Q: How does a small protein grip a site that combines an exposed strand edge, greasy side chains and scattered acidic groups? The target is a NUDIX hydrolase from Bacillales, and the binder has 70 residues.

Target: MEYIQNMRKLIGHETLFTVGCGVMIVQNDELLLQHRIDEDSWCIPGGVMELGETFEETAKREALEETGLSIDRMELFGMYSGEDCYAEYSNGDKVYSVQVIFSAHSITGKLLQKGEESR

Starting binder: NEDDDDDYELARLRLEPDEDEEDLSDEEYYDKLAEKYPEFFPGPRGKKKGPSQKLLLKILRKLIKLVRNQ

The predicted pose of the binder on its target:
């Protein structure tokens, strides 16, 4: 179920509160970043909380989808709000996205490499 | 959409300073990172920053302090 999609059907372009959950993944002293094609910008892996999820469940789900990595343990790094979390998109949608950011401590799996393989 | 099956594009930003960078202040180191990785930092003043980009910059400033201050 897509929380944002359903809310837009109900409230249109009115300002929507969301909770975003992200996770800092550092391997070999390198921070992993994800390209957001719709914004043409780089960000911490993560996404919007769905109904019924905990913060940690959201962060783990989005990290797996976006990077292929499973995070077994994480710690809260910080929470962010205010004007820097507010946006108006070109289609008129307005959002205030509170962000909960974790630091990953235990990671398994293999990083996704869509479209390119080491050969 | 979103019927496109494009996967996520990933990249890495190195956090540890090179040996010749260890004497820099936190702001000087941030500026060097922005010079080294221009694609991760906001471009010219005319480019619009999204919320995800603004958040990344705040996180990087905090991370730099933590890594360098121990």
């Amino acid at each position: 179920m897509e929380y944002i999609q359903n809310m837009r059907k109900l409230i249109g372009h009115e300002t929507l509160f969301t909770v975003g959950c992200g996770v800092m993944i550092v391997q070999n002293d390198e921070l992993l970043l994800q390209h957001r094609i719709d914004e043409d910008s780089w960000c911490i892996p993560g996404g919007v909380m769905e109904l019924g999820e905990t913060f940690e469940e959201t962060a783990k789900r989005e990290a797996l989808e976006e990077t292929g990595l499973s995070i077994d343990r994480m710690e809260l790094f910080g929470m962010y709000s205010g004007e820097d979390c507010y946006a108006e998109y070109s289609n008129g949608d307005k959002v205030y996205s509170v962000q909960v950011i974790f630091s990953a401590h235990s990671i398994t799996g293999k990083l996704l490499q869509k479209g390119e393989e080491s050969r | 959409n979103e019927d496109d099956d494009d996967d996520y594009e990933l990249a890495r930003l190195r956090l540890e300073p090179d040996e010749d960078e260890e004497d820099l202040s936190d702001e000087e180191y941030y500026d060097k990172l922005a010079e080294k990785y221009p694609e991760f930092f906001p471009g010219p003043r005319g480019k619009k920053k999204g919320p995800s980009q603004k958040l990344l910059l705040k996180i990087l400033r905090k991370l730099i302090k933590l890594v360098r201050n121990q």

A: It has to replace the water at the site with suitable partners. This binder lays a strand along target L31 to H35, making backbone hydrogen bonds, and rests its third helix against target M24, F77 and Y80. Every structure and effect on binding here is a computed estimate, plausible perhaps, but unmeasured.

Q: The first step makes the binder swaps Y8V, E39L and I59M. What happens?

A: In the binder's loops, Y8 touches target Q34 and E66, and E39 grazes target W42. Helical I59 sits among target M24, I44, F77, Y80 and I101. Predicted affinity holds level, so the swaps are dropped. The pose shifts: V8 loses target E66 and M59 loses target I44, while L39 settles against target L33 and W42. Gains may offset losses.

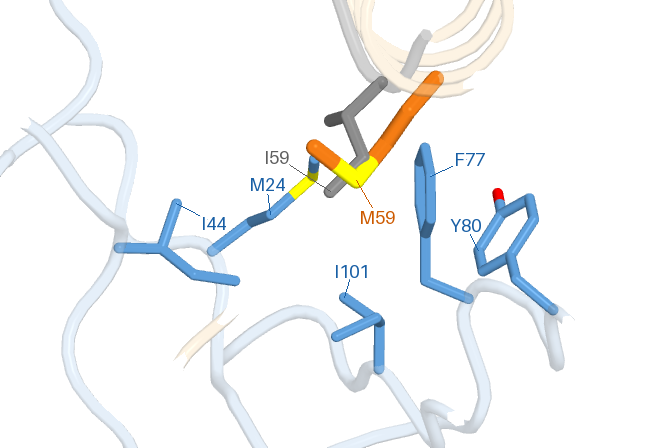
I59M beside target M24, I44, F77, Y80 and I101, with the old side chain gray, the new one orange and the target blue. In every panel, a dashed line is a polar contact in that particular model; a bond that most other predictions lack is treated as absent in the text.

Q: What about R12K, L13E and G50T?

A: On the strand, R12 forms a salt bridge with target E30, while L13 pairs with target L31 and leans on target L33. Loop residue G50 brushes target E39. The step is predicted to weaken binding and is discarded. No reliable pose emerges, though placing a charge against a leucine is a plausible cost.

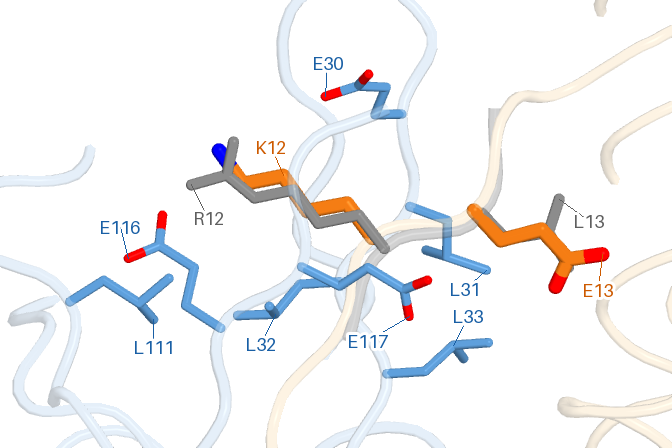
R12K and L13E with target E30, L31, L32 and L33.

Q: And E9A with A11R?

A: Loop residue E9 and strand residue A11 bond to the backbone of target H35 and L33 respectively, and both touch target W42. The design is comparable by the score and is not kept. A9 loses its packing, but both backbone bonds survive, which may explain the tolerance.

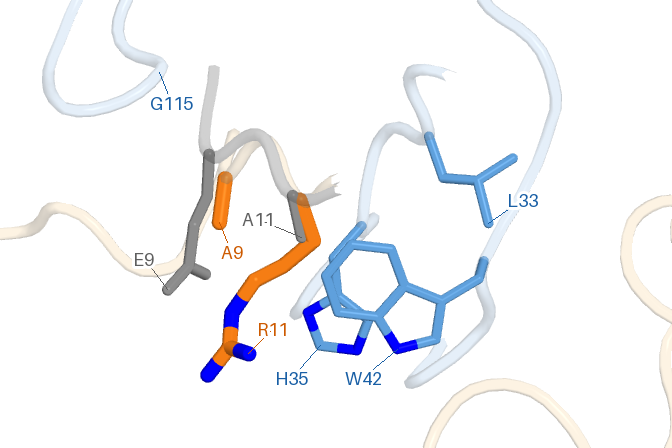
E9A and A11R with target L33, H35 and W42.

Q: How do R14K, G50T and P51M fare?

A: Strand residue R14 lies against target E30, G50 skims target E39, and helical P51 meets target A87. Predicted affinity rises sharply, and this becomes the best design so far. K14 also reaches target D29, T50 packs against target E39 and hydrogen-bonds to target S41, and M51 spreads across target C85, Y86, A87 and S97. The added hydroxyl and broader packing could both help, but this step isolates neither.

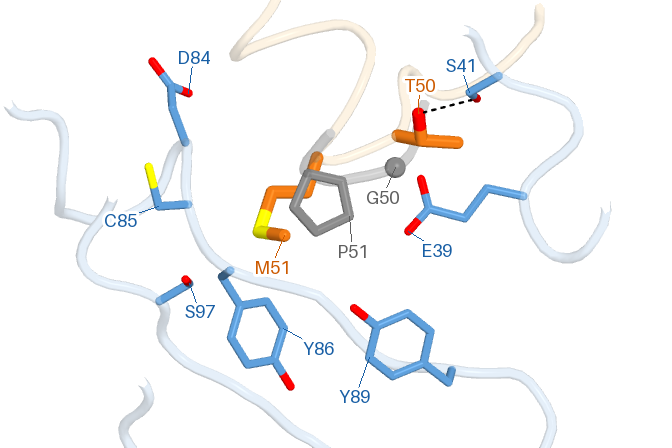
P51M and G50T with target E39, S41, C85, Y86 and S97.

Q: With those swaps carried forward, what do L15F and L56R do?

A: Loop residue L15 nestles against target V26, D29 and L31, and helical L56 against target L33 and W42. The pair is predicted to weaken binding greatly. There is no trustworthy pose to inspect. The ring may be too bulky, or arginine may be a poor match for nonpolar neighbors.

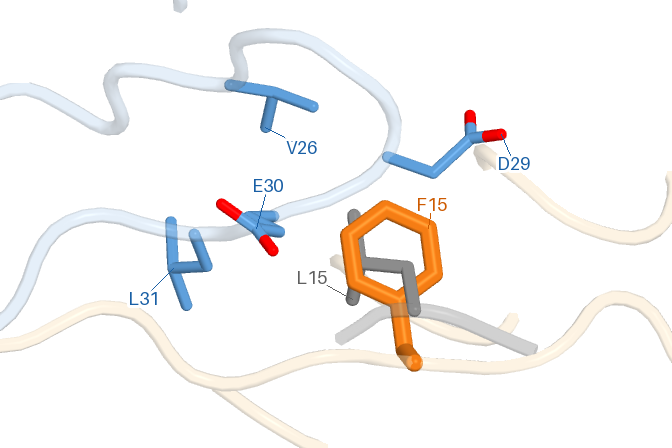
L15F with target V26, D29, E30 and L31.

Q: What comes of L10N, Q53E and L66I?

A: Strand residue L10 contacts target Q34, T67 and L111. On the helix, Q53 just reaches target S41, and L66 rests on target F77. Predicted affinity hardly moves, so nothing is adopted. N10 hydrogen-bonds to target Q34 and the backbone of target L112, perhaps making up for the lost leucine. E53 draws closer to target S41, and I66 eases off target F77.

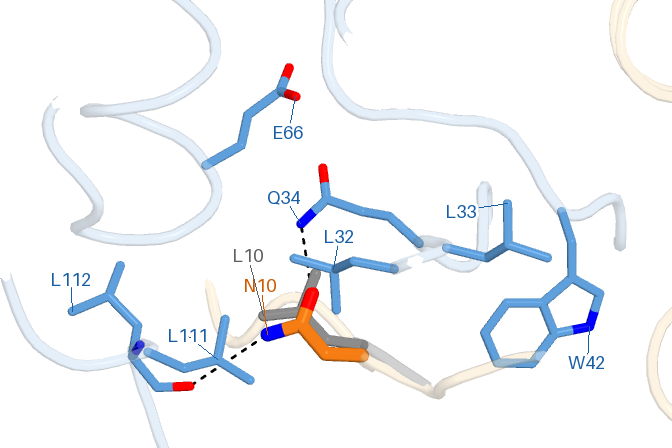
L10N with target L32, Q34, L111 and L112.

Q: And Y8E, L15A and L63I?

A: Y8 touches target E66, L15 covers target V26, D29 and L31, and helical L63 meets target M24, L31 and F77. The result is far inferior by the score. E8 only grazes target K114, A15 keeps just its backbone bond, and I63 loses target L31. Stripping nonpolar cover from that leucine is a likely cost.

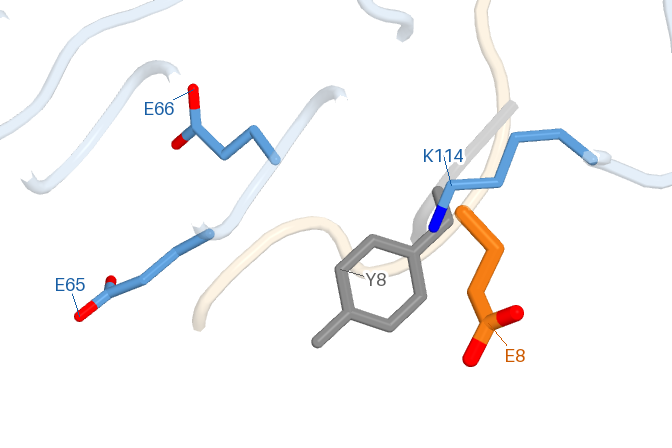
Y8E with target E65, E66 and K114.

Q: What about D3Q with K14M?

A: D3, in the first helix, has no lasting partner, and K14 lies along target D29 and E30. Predicted binding is about unchanged, and neither swap stays. Q3 reaches target M1, and M14 keeps the lysine's contacts, suggesting that position 14 can do without a positive charge.

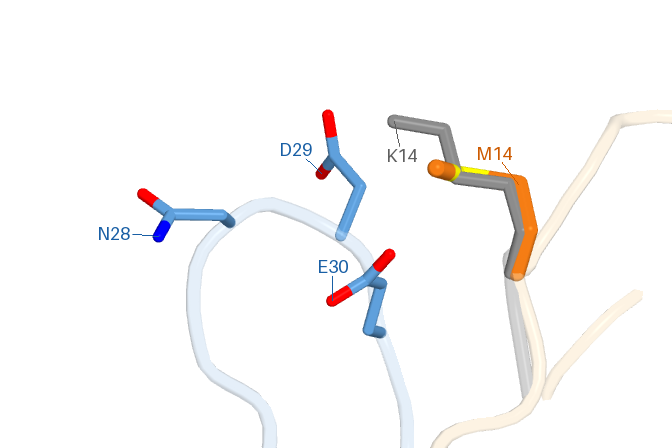
K14M with target N28, D29 and E30.

Q: How about L10Q and S52N?

A: L10 sits against target Q34, T67 and L111, and helical S52 hydrogen-bonds to target E39. By the score this roughly ties with the best design so far, which stands. Q10 trades its packing for a bond to the backbone of target E66. N52 bonds to target E39 and S41, while binder T50 loses its bond to that serine. These exchanges may cancel.

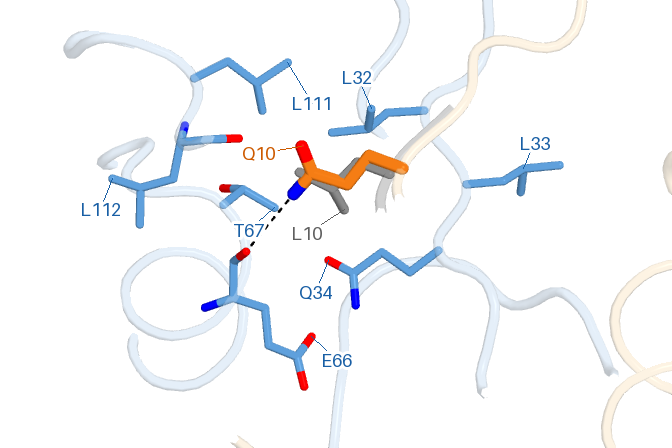
L10Q with target Q34, E66, T67 and L111.

Q: What follows from E9N, L13F and K14D?

A: E9 touches target H35 and W42, L13 touches target L33, and K14 touches target D29 and E30. Predicted affinity falls. N9 retains only its backbone bond, F13 keeps the leucine's partners, and D14 nearly loses contact. Repulsion between aspartate and the two target acids is a reasonable suspect, since neutral methionine is tolerated there.

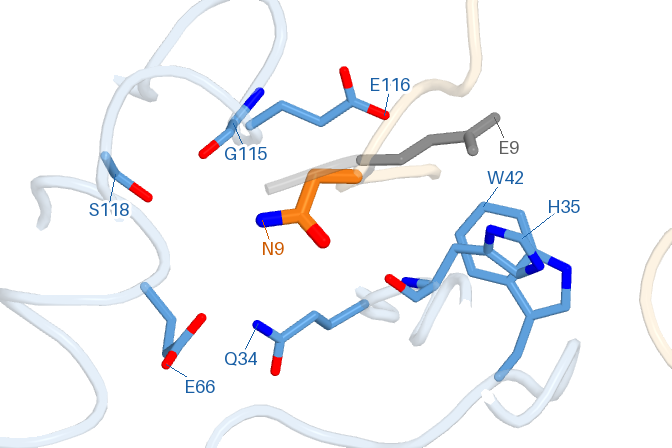
E9N with target Q34, H35 and W42.

Q: And K54Q with L56R?

A: On the helix, K54 rests against target D84, and L56 against target L33 and W42. Predicted affinity falls steeply. The binder shifts, Q54 scarcely reaches target D84, and R56 leaves both partners for target C43. Arginine probably cannot stand in for leucine on that hydrophobic surface.

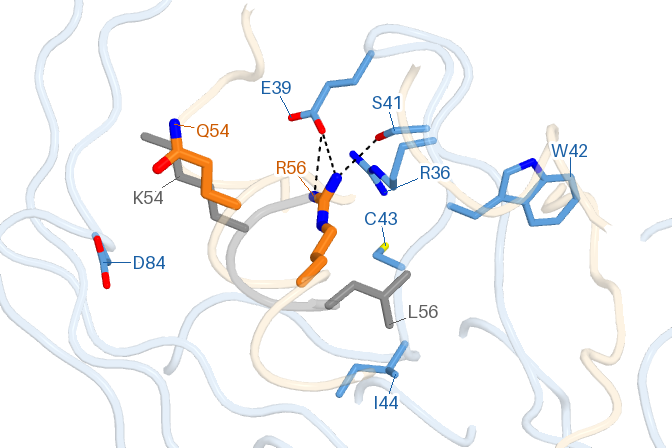
L56R and K54Q with target W42, C43, I44 and D84.

Q: What do Y8D and L55I do?

A: Y8 leans on target E66, and helical L55 on target Y80 and Q99. The design is equivalent by the score and is set aside. D8 merely brushes target Q113, and I55 keeps only target Q99. The binder's tyrosine seems dispensable, and isoleucine may preserve enough nonpolar bulk.

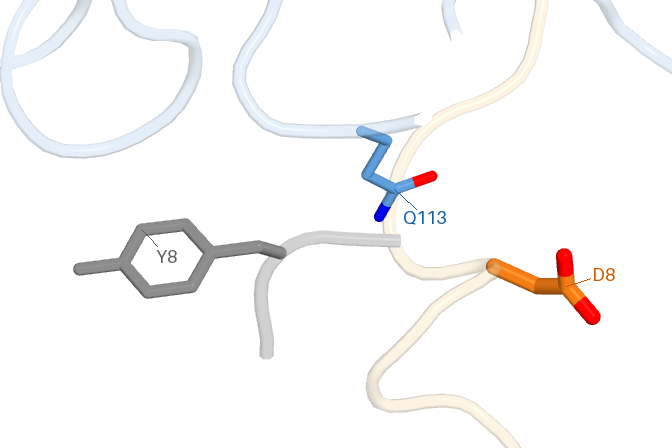
Y8D near target Q113, with the old binder laid onto the new pose.

Q: What about M51P with K65R?

A: M51 spans target C85, Y86, A87 and S97, while helical K65 has no steady partner. Predicted affinity stays about level, so M51 and K65 remain. Proline keeps only target A87, and R65 finds nothing to hold. Methionine's broad contact thus seems to matter little, which points toward G50T or R14K for the earlier gain.

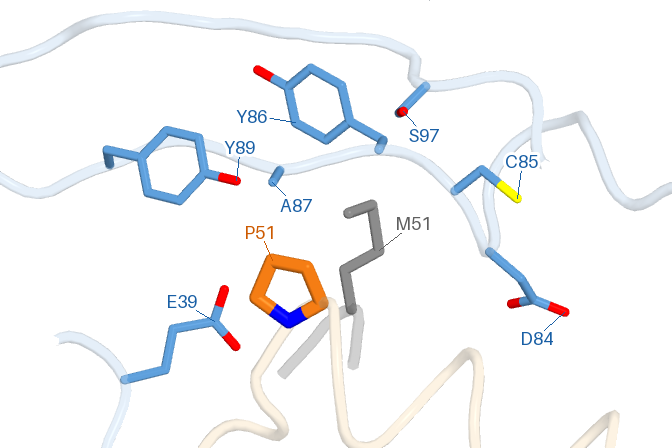
M51P with target C85, Y86, A87 and S97.

Q: And E9N with L55K?

A: E9 lies against target H35 and W42, and L55 against target Y80 and Q99. This step is predicted to weaken binding substantially. N9 holds target H35 but loses target W42. K55 hydrogen-bonds to target Q99 and loses target Y80. Isoleucine loses that ring too without penalty, so lysine's charge is the likelier trouble, though E9N may contribute.

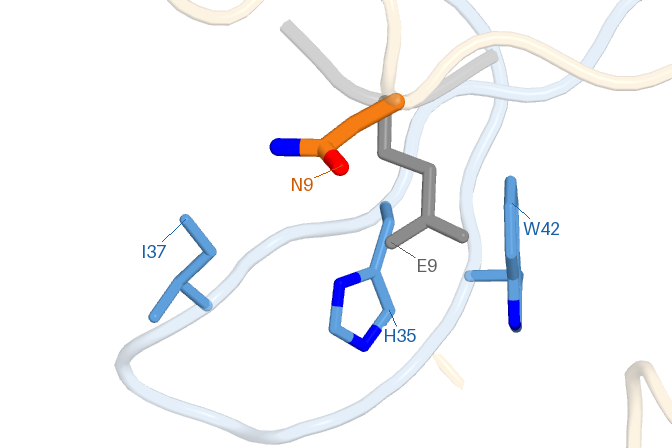
E9N with target H35, I37 and W42.

Q: How do E39R and L56Q fare?

A: Binder E39 makes a backbone hydrogen bond to target W42, and L56 covers target L33 and W42. The design is markedly inferior by the score. R39 lies against the tryptophan, while Q56 turns to target C43, as arginine does. Even an uncharged polar group seems unwelcome at 56, although no step changes that position alone.

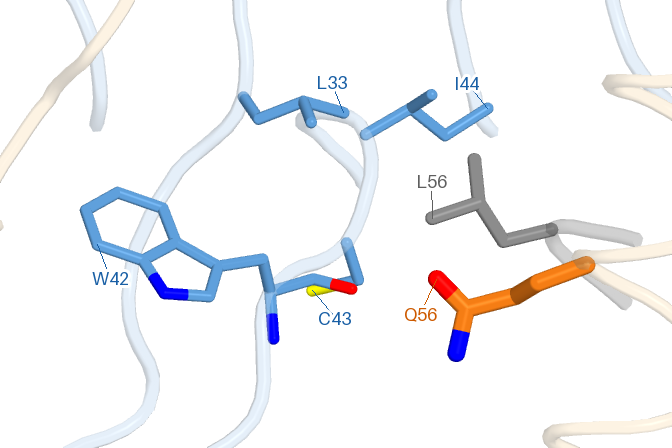
L56Q with target L33, W42, C43 and I44.

Q: What happens with F40H and L63I?

A: Loop residue F40 covers target L33 and W42, and L63 touches target M24, L31 and F77. Predicted affinity falls a long way. H40 loses target L33, I63 loses target L31, and binder L56 slips off target W42. The latter two losses also accompany the earlier I63, hinting that leucine's shape matters, but histidine's polarity could share the blame.

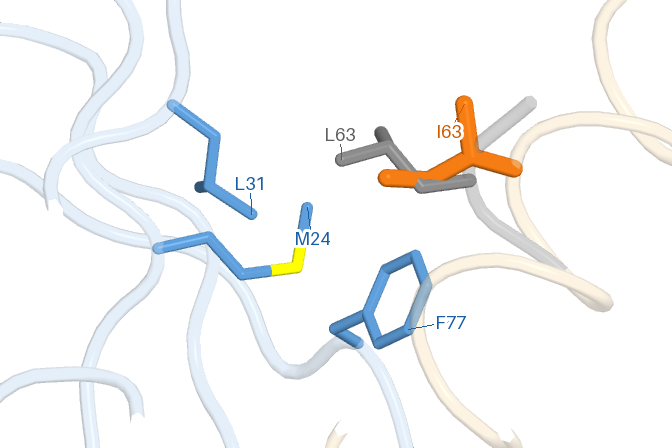
L63I with target M24, L31 and F77.

Q: And G43K with I64L?

A: Neither the binder's loop residue G43 nor its helical I64 steadily touches the target. The pair is predicted to strengthen binding, and both swaps are kept. K43 and L64 make no steady contact either, though binder I59 gains target Y80. The contacts at the swapped positions do not explain the gain.

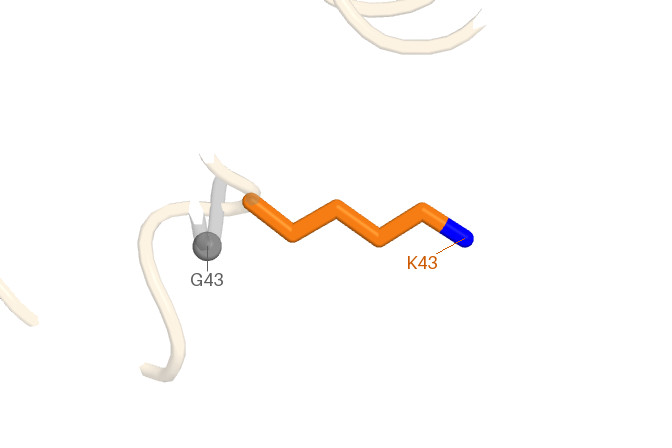
G43K, with no target residue close enough to be drawn.

Q: Which design is best overall?

A: The one carrying R14K, G43K, G50T, P51M and I64L, which is far superior to the start by the score.

Final binder: NEDDDDDYELARLKLEPDEDEEDLSDEEYYDKLAEKYPEFFPKPRGKKKTMSQKLLLKILRKLLKLVRNQ

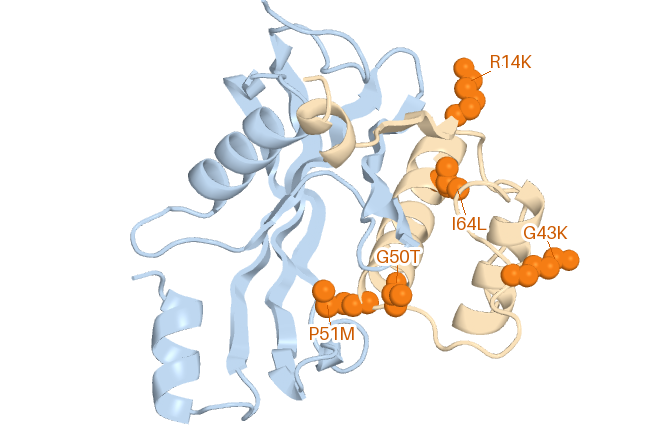
The whole final complex, with the target pale blue, the binder pale orange and side chains that differ from the start as orange spheres.

Q: So what does this target want from a binder?

A: The predictions favor backbone pairing from binder positions 9, 11, 13 and 15 to target H35, L33, L31 and D29, with hydrophobic cover alongside. That means L15 against target V26 and L31, F40 and L56 over target L33 and W42, a nonpolar residue at 55 near target Y80 and Q99, and I59 and L63 around target M24. At the rim, they favor keeping T50 near target S41 and a long, non-acidic side chain at binder position 14. Binder positions 8, 10, 11 and 51 appear more forgiving.

They disfavor charged or polar residues at binder positions 55 and 56, acids at 13 and 14, a much smaller or larger residue at 15, histidine at 40 and isoleucine at 63, and they leave asparagine at 9 under suspicion. Because the swaps come in groups, each of these preferences is an inference.